Side-chain swaps in a minibinder against Mobile mystery protein B

The target is the bacterial Mobile mystery protein B, possibly a single domain of it.

Target sequence: MEEDDPLFQDDDEANTPLTTEEREQLIPSYITLRHELNEAEQVNIGEGLRWAMSRRRNVLDPDFLNELHHRMFGDVWRWAGQYRTTGRNIGVDAHRVAMDVRQTVDDVRYWVEHRTYPPDEIAVRFSHRLVDIHPYPNGNGRFSRLIGDLLARQLGQPPFSWGRANLVDAGETRTRYIAALRAADNHDITPLLAFSRS

Starting binder sequence: SEEEKERVLKLLKEAGITSEELLKKGEIKVTDKDGKEYTFIMFPIADHVIVIPLFSEDEDGLVLEAIVPIDEESIKELDN

Structure prediction before any mutation:
């Protein structure tokens, strides 16, 4: 029997839990359990993907990034698509978020224009930079992976498997992802690049 | 919807696509028994769920037909 998990638990993300004010921005009144939240977010994420894939999008635009996050989470969270105003265990200071997102977009535009890295690596580095900034109150991992996938597709590559090509245990996959992110934080992208296609 | 999920799984199973092949390739093209071509793209962005856009092709390229979230347990059933 799967346990009923409380709606807000710290161990599912490598960051500080939502503040009281952020938790109060939950939109559907029926949600009181973790699995209910997960199901609602899964539906909303699918709708966001539908929006993103319905026509050509400029993924290298901070306004697009915010709109995508809103489209992925905006039926569930009022803060969807809005930069956080709170500190986290990971991520930049809240006042730097807008600047660091813009700088990241500019860097990636440069990489694409100048072919600074192979296409997969450009997309993975973009995804990692967004995880590192941690722009939103929550959903940053799923958002950043989708952005990586959309950029990869724009560069002629298939979406990444993000460690899921062999349906191994979800805990093992998460452990590998976190380790790869820490290596990327220390300026070694190779583990994350390998993980993204595994 | 559940109907779309069943349709997607049926198309993939009839084409002989295994779960490993589906997840490894990221993009798969199949033809149904009536000759209509579909493209499946796999987005494993959520825990335990793979989100699969289904495209058909027209004169202007790929046309988005559906987006179907499918749980990993259902994906594994392709191998049966």
């Amino acid at each position: 029997m799967e346990e009923d998990d409380p709606l807000f638990q710290d161990d599912d993300e490598a960051n500080t839990p939502l503040t009281t004010e952020e938790r109060e921005q939950l939109i559907p009144s029926y949600i009181t359990l973790r699995h209910e939240l997960n199901e609602a977010e899964q539906v909303n994420i699918g709708e966001g993907l539908r929006w993103a894939m319905s026509r050509r999008r400029n993924v290298l635009d901070p306004d697009f990034l915010n709109e995508l996050h809103h489209r992925m989470f905006g039926d569930v969270w009022r803060w969807a698509g809005q930069y956080r105003t709170t500190g986290r265990n990971i991520g930049v200071d809240a006042h730097r978020v807008a600047m660091d997102v813009r700088q990241t977009v500019d860097d990636v535009r440069y990489w694409v224009e100048h072919r600074t890295y192979p296409p997969d690596e450009i997309a993975v580095r973009f995804s990692h930079r967004l995880v590192d900034i941690h722009p939103y109150p929550n959903g940053n991992g799923r958002f950043s992976r989708l952005i990586g996938d959309l950029l990869a597709r724009q560069l002629g590559q298939p979406p990444f498997s993000w460690g899921r090509a062999n349906l191994v245990d979800a805990g093992e996959t998460r452990t590998r992802y976190i380790a790869a992110l820490r290596a990327a934080d220390n300026h070694d992208i190779t583990p994350l690049l390998a993980f993204s296609r595994s | 919807s559940e109907e779309e999920k069943e349709r997607v799984l049926k198309l993939l199973k009839e084409a002989g696509i295994t779960s490993e092949e589906l997840l490894k390739k990221g993009e798969i093209k199949v033809t149904d028994k009536d000759g209509k071509e579909y493209t499946f793209i796999m987005f494993p962005i959520a825990d335990h769920v793979i989100v699969i856009p289904l495209f058909s092709e027209d004169e202007d390229g790929l046309v988005l037909e559906a987006i179907v979230p499918i749980d990993e347990e259902s994906i594994k059933e392709l191998d049966n």

All structures and effects on binding here are computed rather than measured, and each outcome reflects how a prediction judges the interface.

The first variant makes three swaps in the binder: E20K, D47E and E65Q. Glu20 grazes target Ala165, Asp47 grazes target Arg164, and Glu65 has no steady partner. The predicted effect is positive, and this variant becomes the template, the best design so far and the base for further swaps. Gln65, on strand 4, rests against target Met53 and hydrogen-bonds to the backbone of Met53 and Ser54, while binder Lys20 stays marginal and Glu47 holds no contact. The new hydrogen bonds may help, but no swap is tested separately.

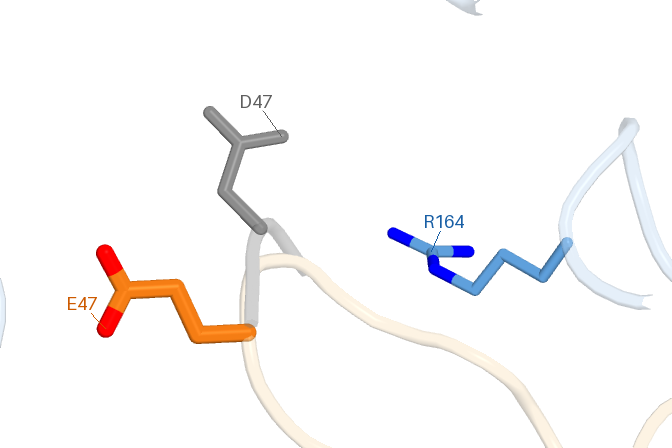
D47E beside target Arg164, with the old side chain in gray, the new one in orange and the target in blue. Here and below, any dashes link polar atoms that lie close in one sampled model; the text follows the consensus of the predictions, so the two can differ.

F43M and A46G both alter strand 2. Phe43 sits among target Leu49, Met53, Leu146, Asp149, Leu150, Arg153 and Pro159, and Ala46 makes a backbone hydrogen bond to target Arg164. The modelled interaction gets much weaker. No reliable pose emerges, so it is only an inference that methionine underfills this largely hydrophobic pocket or that glycine loosens the strand.

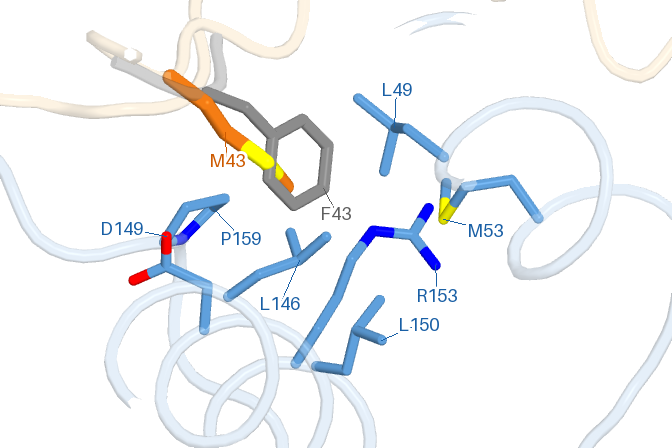
F43M, overlaid on the template's pose, among target Leu49, Met53, Leu146 and Pro159.

K20I and M42I change two peripheral residues. Lys20, on helix 2, brushes target Ala165 and Leu167, and Met42, on strand 2, brushes target Pro159. The pair is predicted to impair binding severely. The variant cannot be placed with confidence, and such light original contacts do not explain the size of the loss.

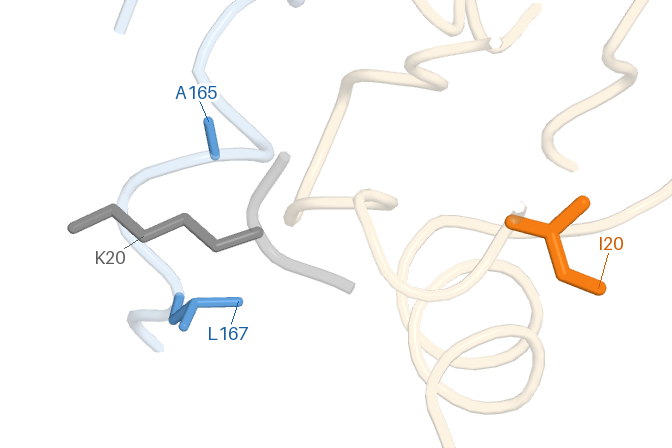
K20I, overlaid on the template's pose, near target Ala165 and Leu167.

F43M alone replaces the ring that spans the pocket from target Leu49 to Pro159. The predicted effect is strongly negative. Met43 reaches only target Leu49 and Leu146, and new contacts from binder Ile45 to target Arg145 and binder Val49 to target Gln42 do not compensate. In this template, the flexible chain apparently cannot cover the surface that the broad ring does.

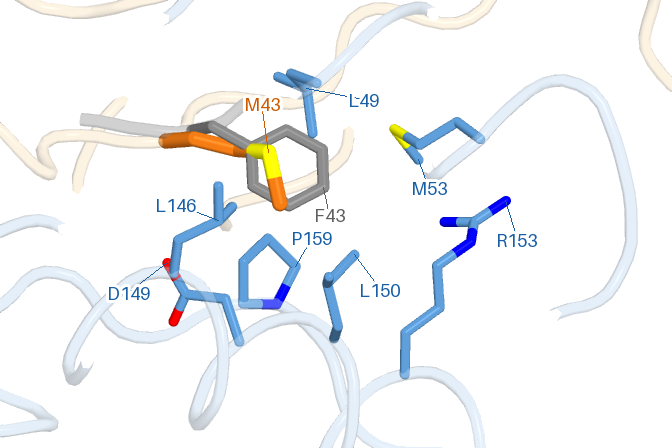
F43M among target Leu49, Met53, Leu146, Asp149 and Pro159.

Another variant pairs E6K with F43M. Glu6, on helix 1, has no lasting target contact, while Phe43 fills the pocket. The modelled interaction becomes far weaker. Lys6 finds no partner, Met43 meets only target Leu49 and Asp149, and the binder shifts, taking its Leu23 and Lys24 off target Ala165. Poor pocket filling could account for this without any effect from the charge reversal.

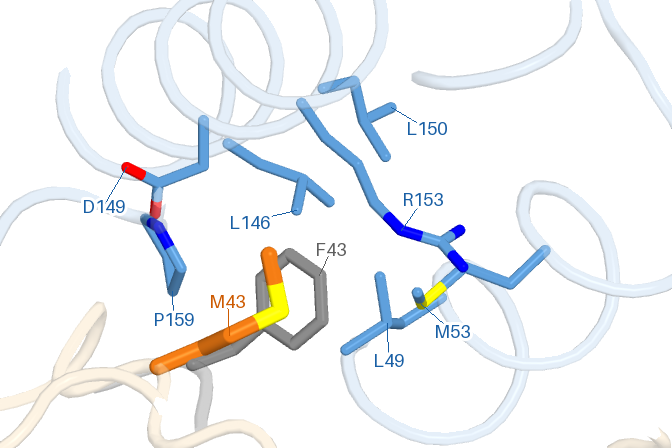
F43M in the variant carrying E6K, with target Leu49, Asp149 and their pocket neighbours.

G26F, F43L and H48Q come together. Gly26 lies in a loop skimming target Pro158 and Pro159, Phe43 occupies the pocket, and the loop residue His48 leans on target Gln42. The set is predicted to impair binding greatly, and it yields no dependable pose. Crowding at position 26, a smaller pocket residue and a disturbed Gln42 contact are all possible causes.

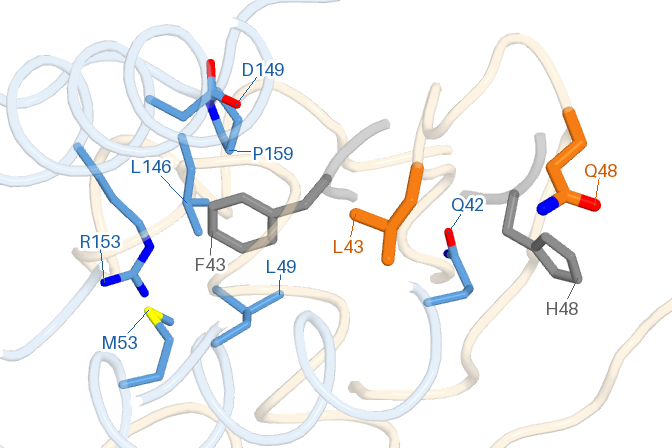
F43L and H48Q, overlaid on the template's pose, with target Gln42, Leu49, Met53 and Leu146.

M42L changes the strand 2 residue at the fringe of target Pro159. The predicted effect is negative. Leu42 keeps the same faint contact, and binder Leu23 even gains one with target Leu167, so the contacts do not explain the loss.

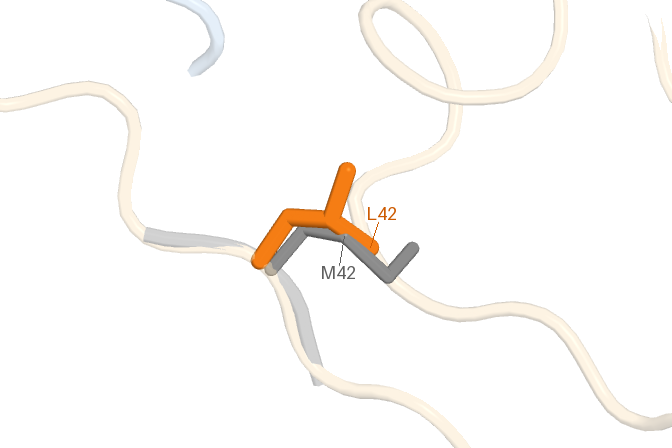
M42L, with no target residue close enough to be drawn.

P53N replaces a strand 3 proline that has no steady target contact in the template. The modelled interaction gets stronger, and the swap is carried forward. Asn53 only grazes target Leu49 and Met53, but the pose shifts. Binder Ile41 and Phe55 settle against target Met53, and binder Glu4 forms a salt bridge with target Arg50, while binder Leu23 and Ile67 lose contacts. The benefit is probably indirect: removing proline restores a backbone NH and may let the sheet seat differently.

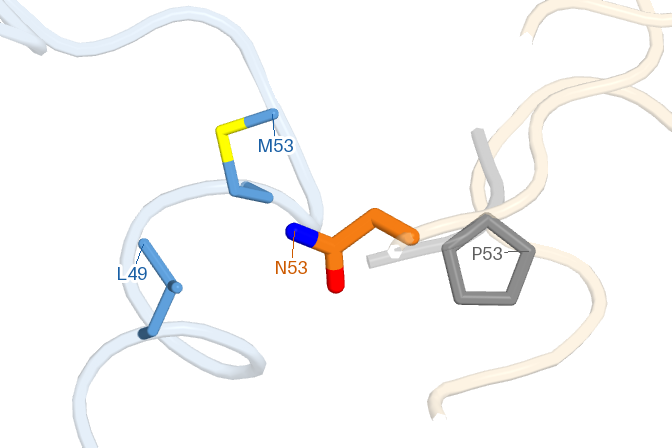
P53N near target Leu49 and Met53, with the previous binder overlaid on the new pose.

S19I is combined with F43M. Ser19, on helix 2, has no regular partner, and Phe43 still contacts the whole pocket. The pair is predicted to improve binding, and both swaps enter the template. Ile19 makes no steady contact, but Met43 now reaches target Leu49, Met53, Leu146, Asp149 and Pro159. Binder Glu27 gains a salt bridge with target Arg153, and binder Ile45 meets target Leu146. The pose that comes with Asn53 may suit methionine, or Ile19 may act indirectly; this variant cannot distinguish the two. A swap that does badly in one setting can thus belong to a better design in another.

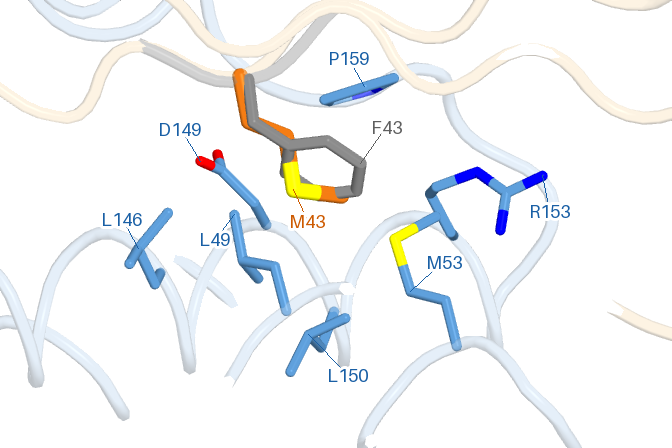
F43M in the variant carrying S19I, among target Leu49, Met53, Leu146, Arg153 and Pro159.

K25H and N53K alter two light contacts, those of Lys25 with target Pro158 and of Asn53 with target Leu49 and Met53. The predicted effect is sharply negative, with no trustworthy pose. A long, charged lysine may be hard to accommodate beside those hydrophobic residues, though His25 could contribute.

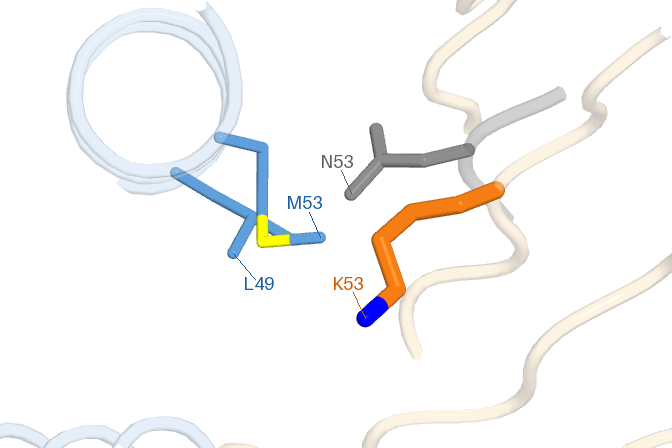
N53K beside target Leu49 and Met53.

V49S and N53Q both fall on strand 3, where Val49 rests on target Gln42 and Asn53 skims target Leu49 and Met53. The modelled interaction weakens greatly. Ser49 only brushes target Gln42 and Arg164, while Gln53 presses on target Leu49. The binder moves, its Ile41 leaving target Met53 and Arg153 and its Met43 leaving target Leu146. Either the loss of valine's nonpolar bulk or the longer amide may unseat the central contacts.

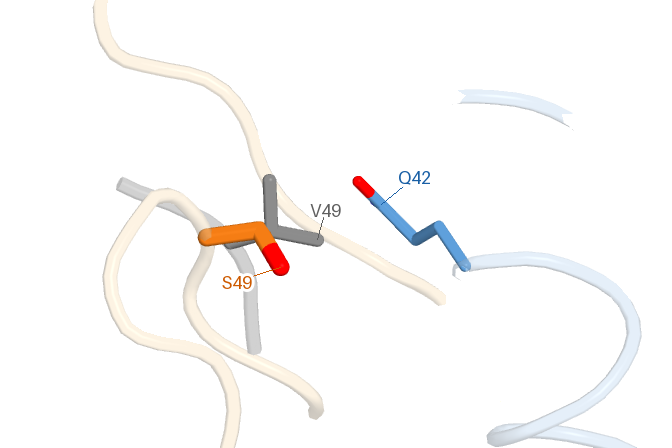
V49S beside target Gln42.

M43K, P44L and V49Y change the middle of the interface. Met43 lies in the pocket, Pro44 against target Ser161, Trp162 and Arg164, and Val49 against target Gln42. The variant is predicted to impair binding heavily. Lys43 keeps its pocket partners except Pro159, Leu44 retains only Arg164, and Tyr49 stays on Gln42. Binder Ala46 also loses its backbone hydrogen bond to target Arg164. Likely costs are a charge in hydrophobic surroundings, even with target Asp149 nearby, and the loss of proline's fit against the target loop.

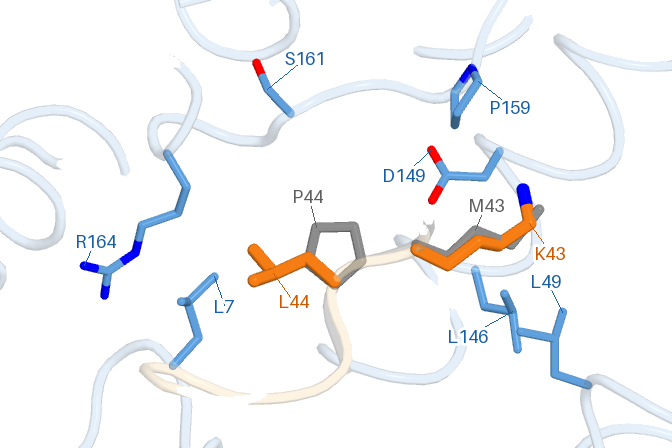
M43K and P44L with target Leu49, Leu146, Asp149, Pro159, Ser161 and Arg164.

K25F and I45F introduce two aromatic rings. Lys25 lightly touches target Pro158, and binder Ile45 nestles among the target's Gln42, Ile45 and Leu146. The predicted effect is large and negative. Phe25 remains marginal, while Phe45 trades target Leu146 for Gly46. Binder Glu27 and Ile41 lose target Arg153, and binder Val49 loses target Gln42. The ring at position 45 may be too bulky for isoleucine's niche, although it is not tested alone.

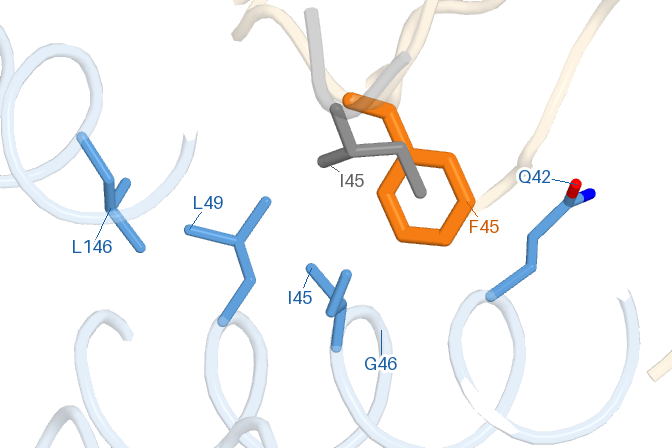
I45F among the target's Gln42, Ile45, Gly46, Leu49 and Leu146.

M43L and E47F change the pocket methionine and a loop glutamate whose backbone hydrogen-bonds to target Arg164. The modelled interaction gets far weaker. Phe47 keeps that bond and finds a broad patch of target Arg145, Ala170, Thr173, Arg174, Tyr177 and Phe195. However, the pose shifts, Leu43 misses target Met53 and Leu146, and binder Ile41 and Glu4 lose their partners. The new patch apparently cannot make up for a poorer central fit, whichever swap causes it.

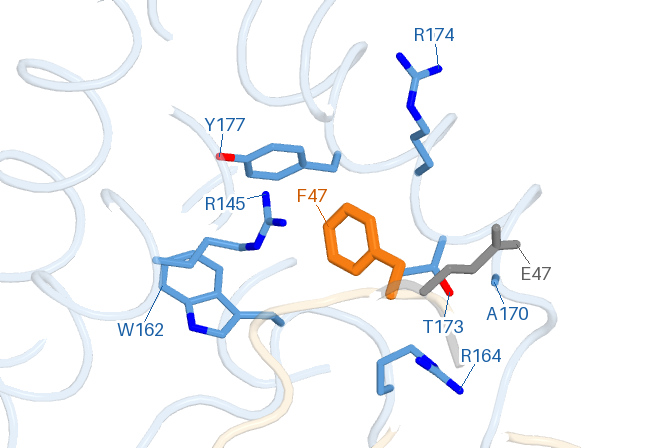
E47F with target Arg145, Arg164, Ala170, Thr173, Arg174 and Tyr177.

K24W, M42Q and A46W are made together. Lys24 rests on target Ala165, Met42 skims target Pro159 through Ser161, and Ala46 makes its backbone bond to target Arg164. The combination is predicted to impair binding severely. Trp24 and binder Gln42 hydrogen-bond to the backbone of target Ala165 and Phe160, respectively. Trp46 keeps the Arg164 bond and contacts the target's Asn38, Gln42, Ile45 and Arg142, while binder Ile45 moves from target Gln42 toward Arg142 and Arg145. The added contacts do not explain the loss, though strain from fitting the tryptophans is possible.

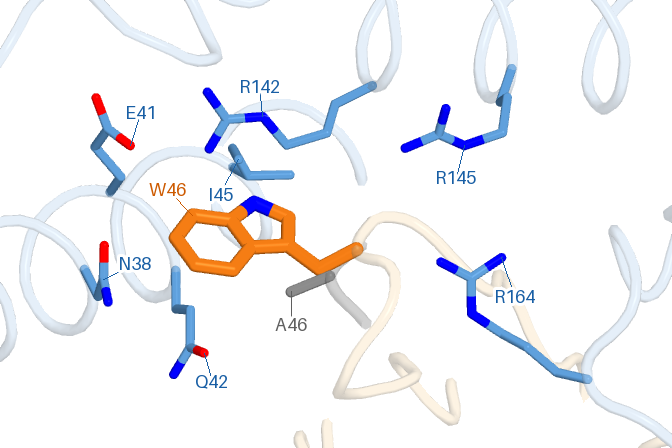
A46W with the target's Asn38, Gln42, Ile45, Arg142 and Arg164.

The best design overall carries S19I, E20K, F43M, D47E, P53N and E65Q. Its interface is confidently modelled, and its predicted binding is much better than that of the start.

Final binder sequence: SEEEKERVLKLLKEAGITIKELLKKGEIKVTDKDGKEYTFIMMPIAEHVIVINLFSEDEDGLVLQAIVPIDEESIKELDN

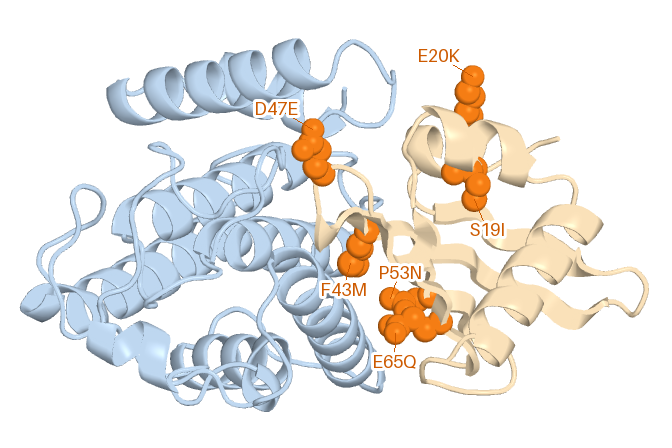
The whole final complex, with the target in pale blue, the binder in pale orange and side chains that differ from the start as orange spheres.

The predictions favor a binder that lays moderately sized nonpolar side chains from strands 2 and 3 across target Leu49, Met53 and Leu146. Binder position 43 needs a hydrophobic residue that spans the pocket out to target Pro159. Phenylalanine does so, while methionine does so only alongside Asn53 and Ile19. Binder Ile41, Ile45, Val49, Val51 and Phe55 complete this surface, and asparagine is preferred to proline at position 53. Binder Pro44 and the backbone at positions 46 and 47 hold the target loop around Arg164. At the rim, the favored design pairs binder Glu4 and Glu27 with target Arg50 and Arg153, and its Gln65 now hydrogen-bonds to the backbone of target Gly46.

The predictions also favor keeping binder Met42. They disfavor variants with leucine at position 43, lysine at 43 or 53, serine or tyrosine at 49, glycine at 46, or large aromatics at 45 through 47, although each of these appears only with other swaps. Added contacts at the edge are not favored when the central fit suffers.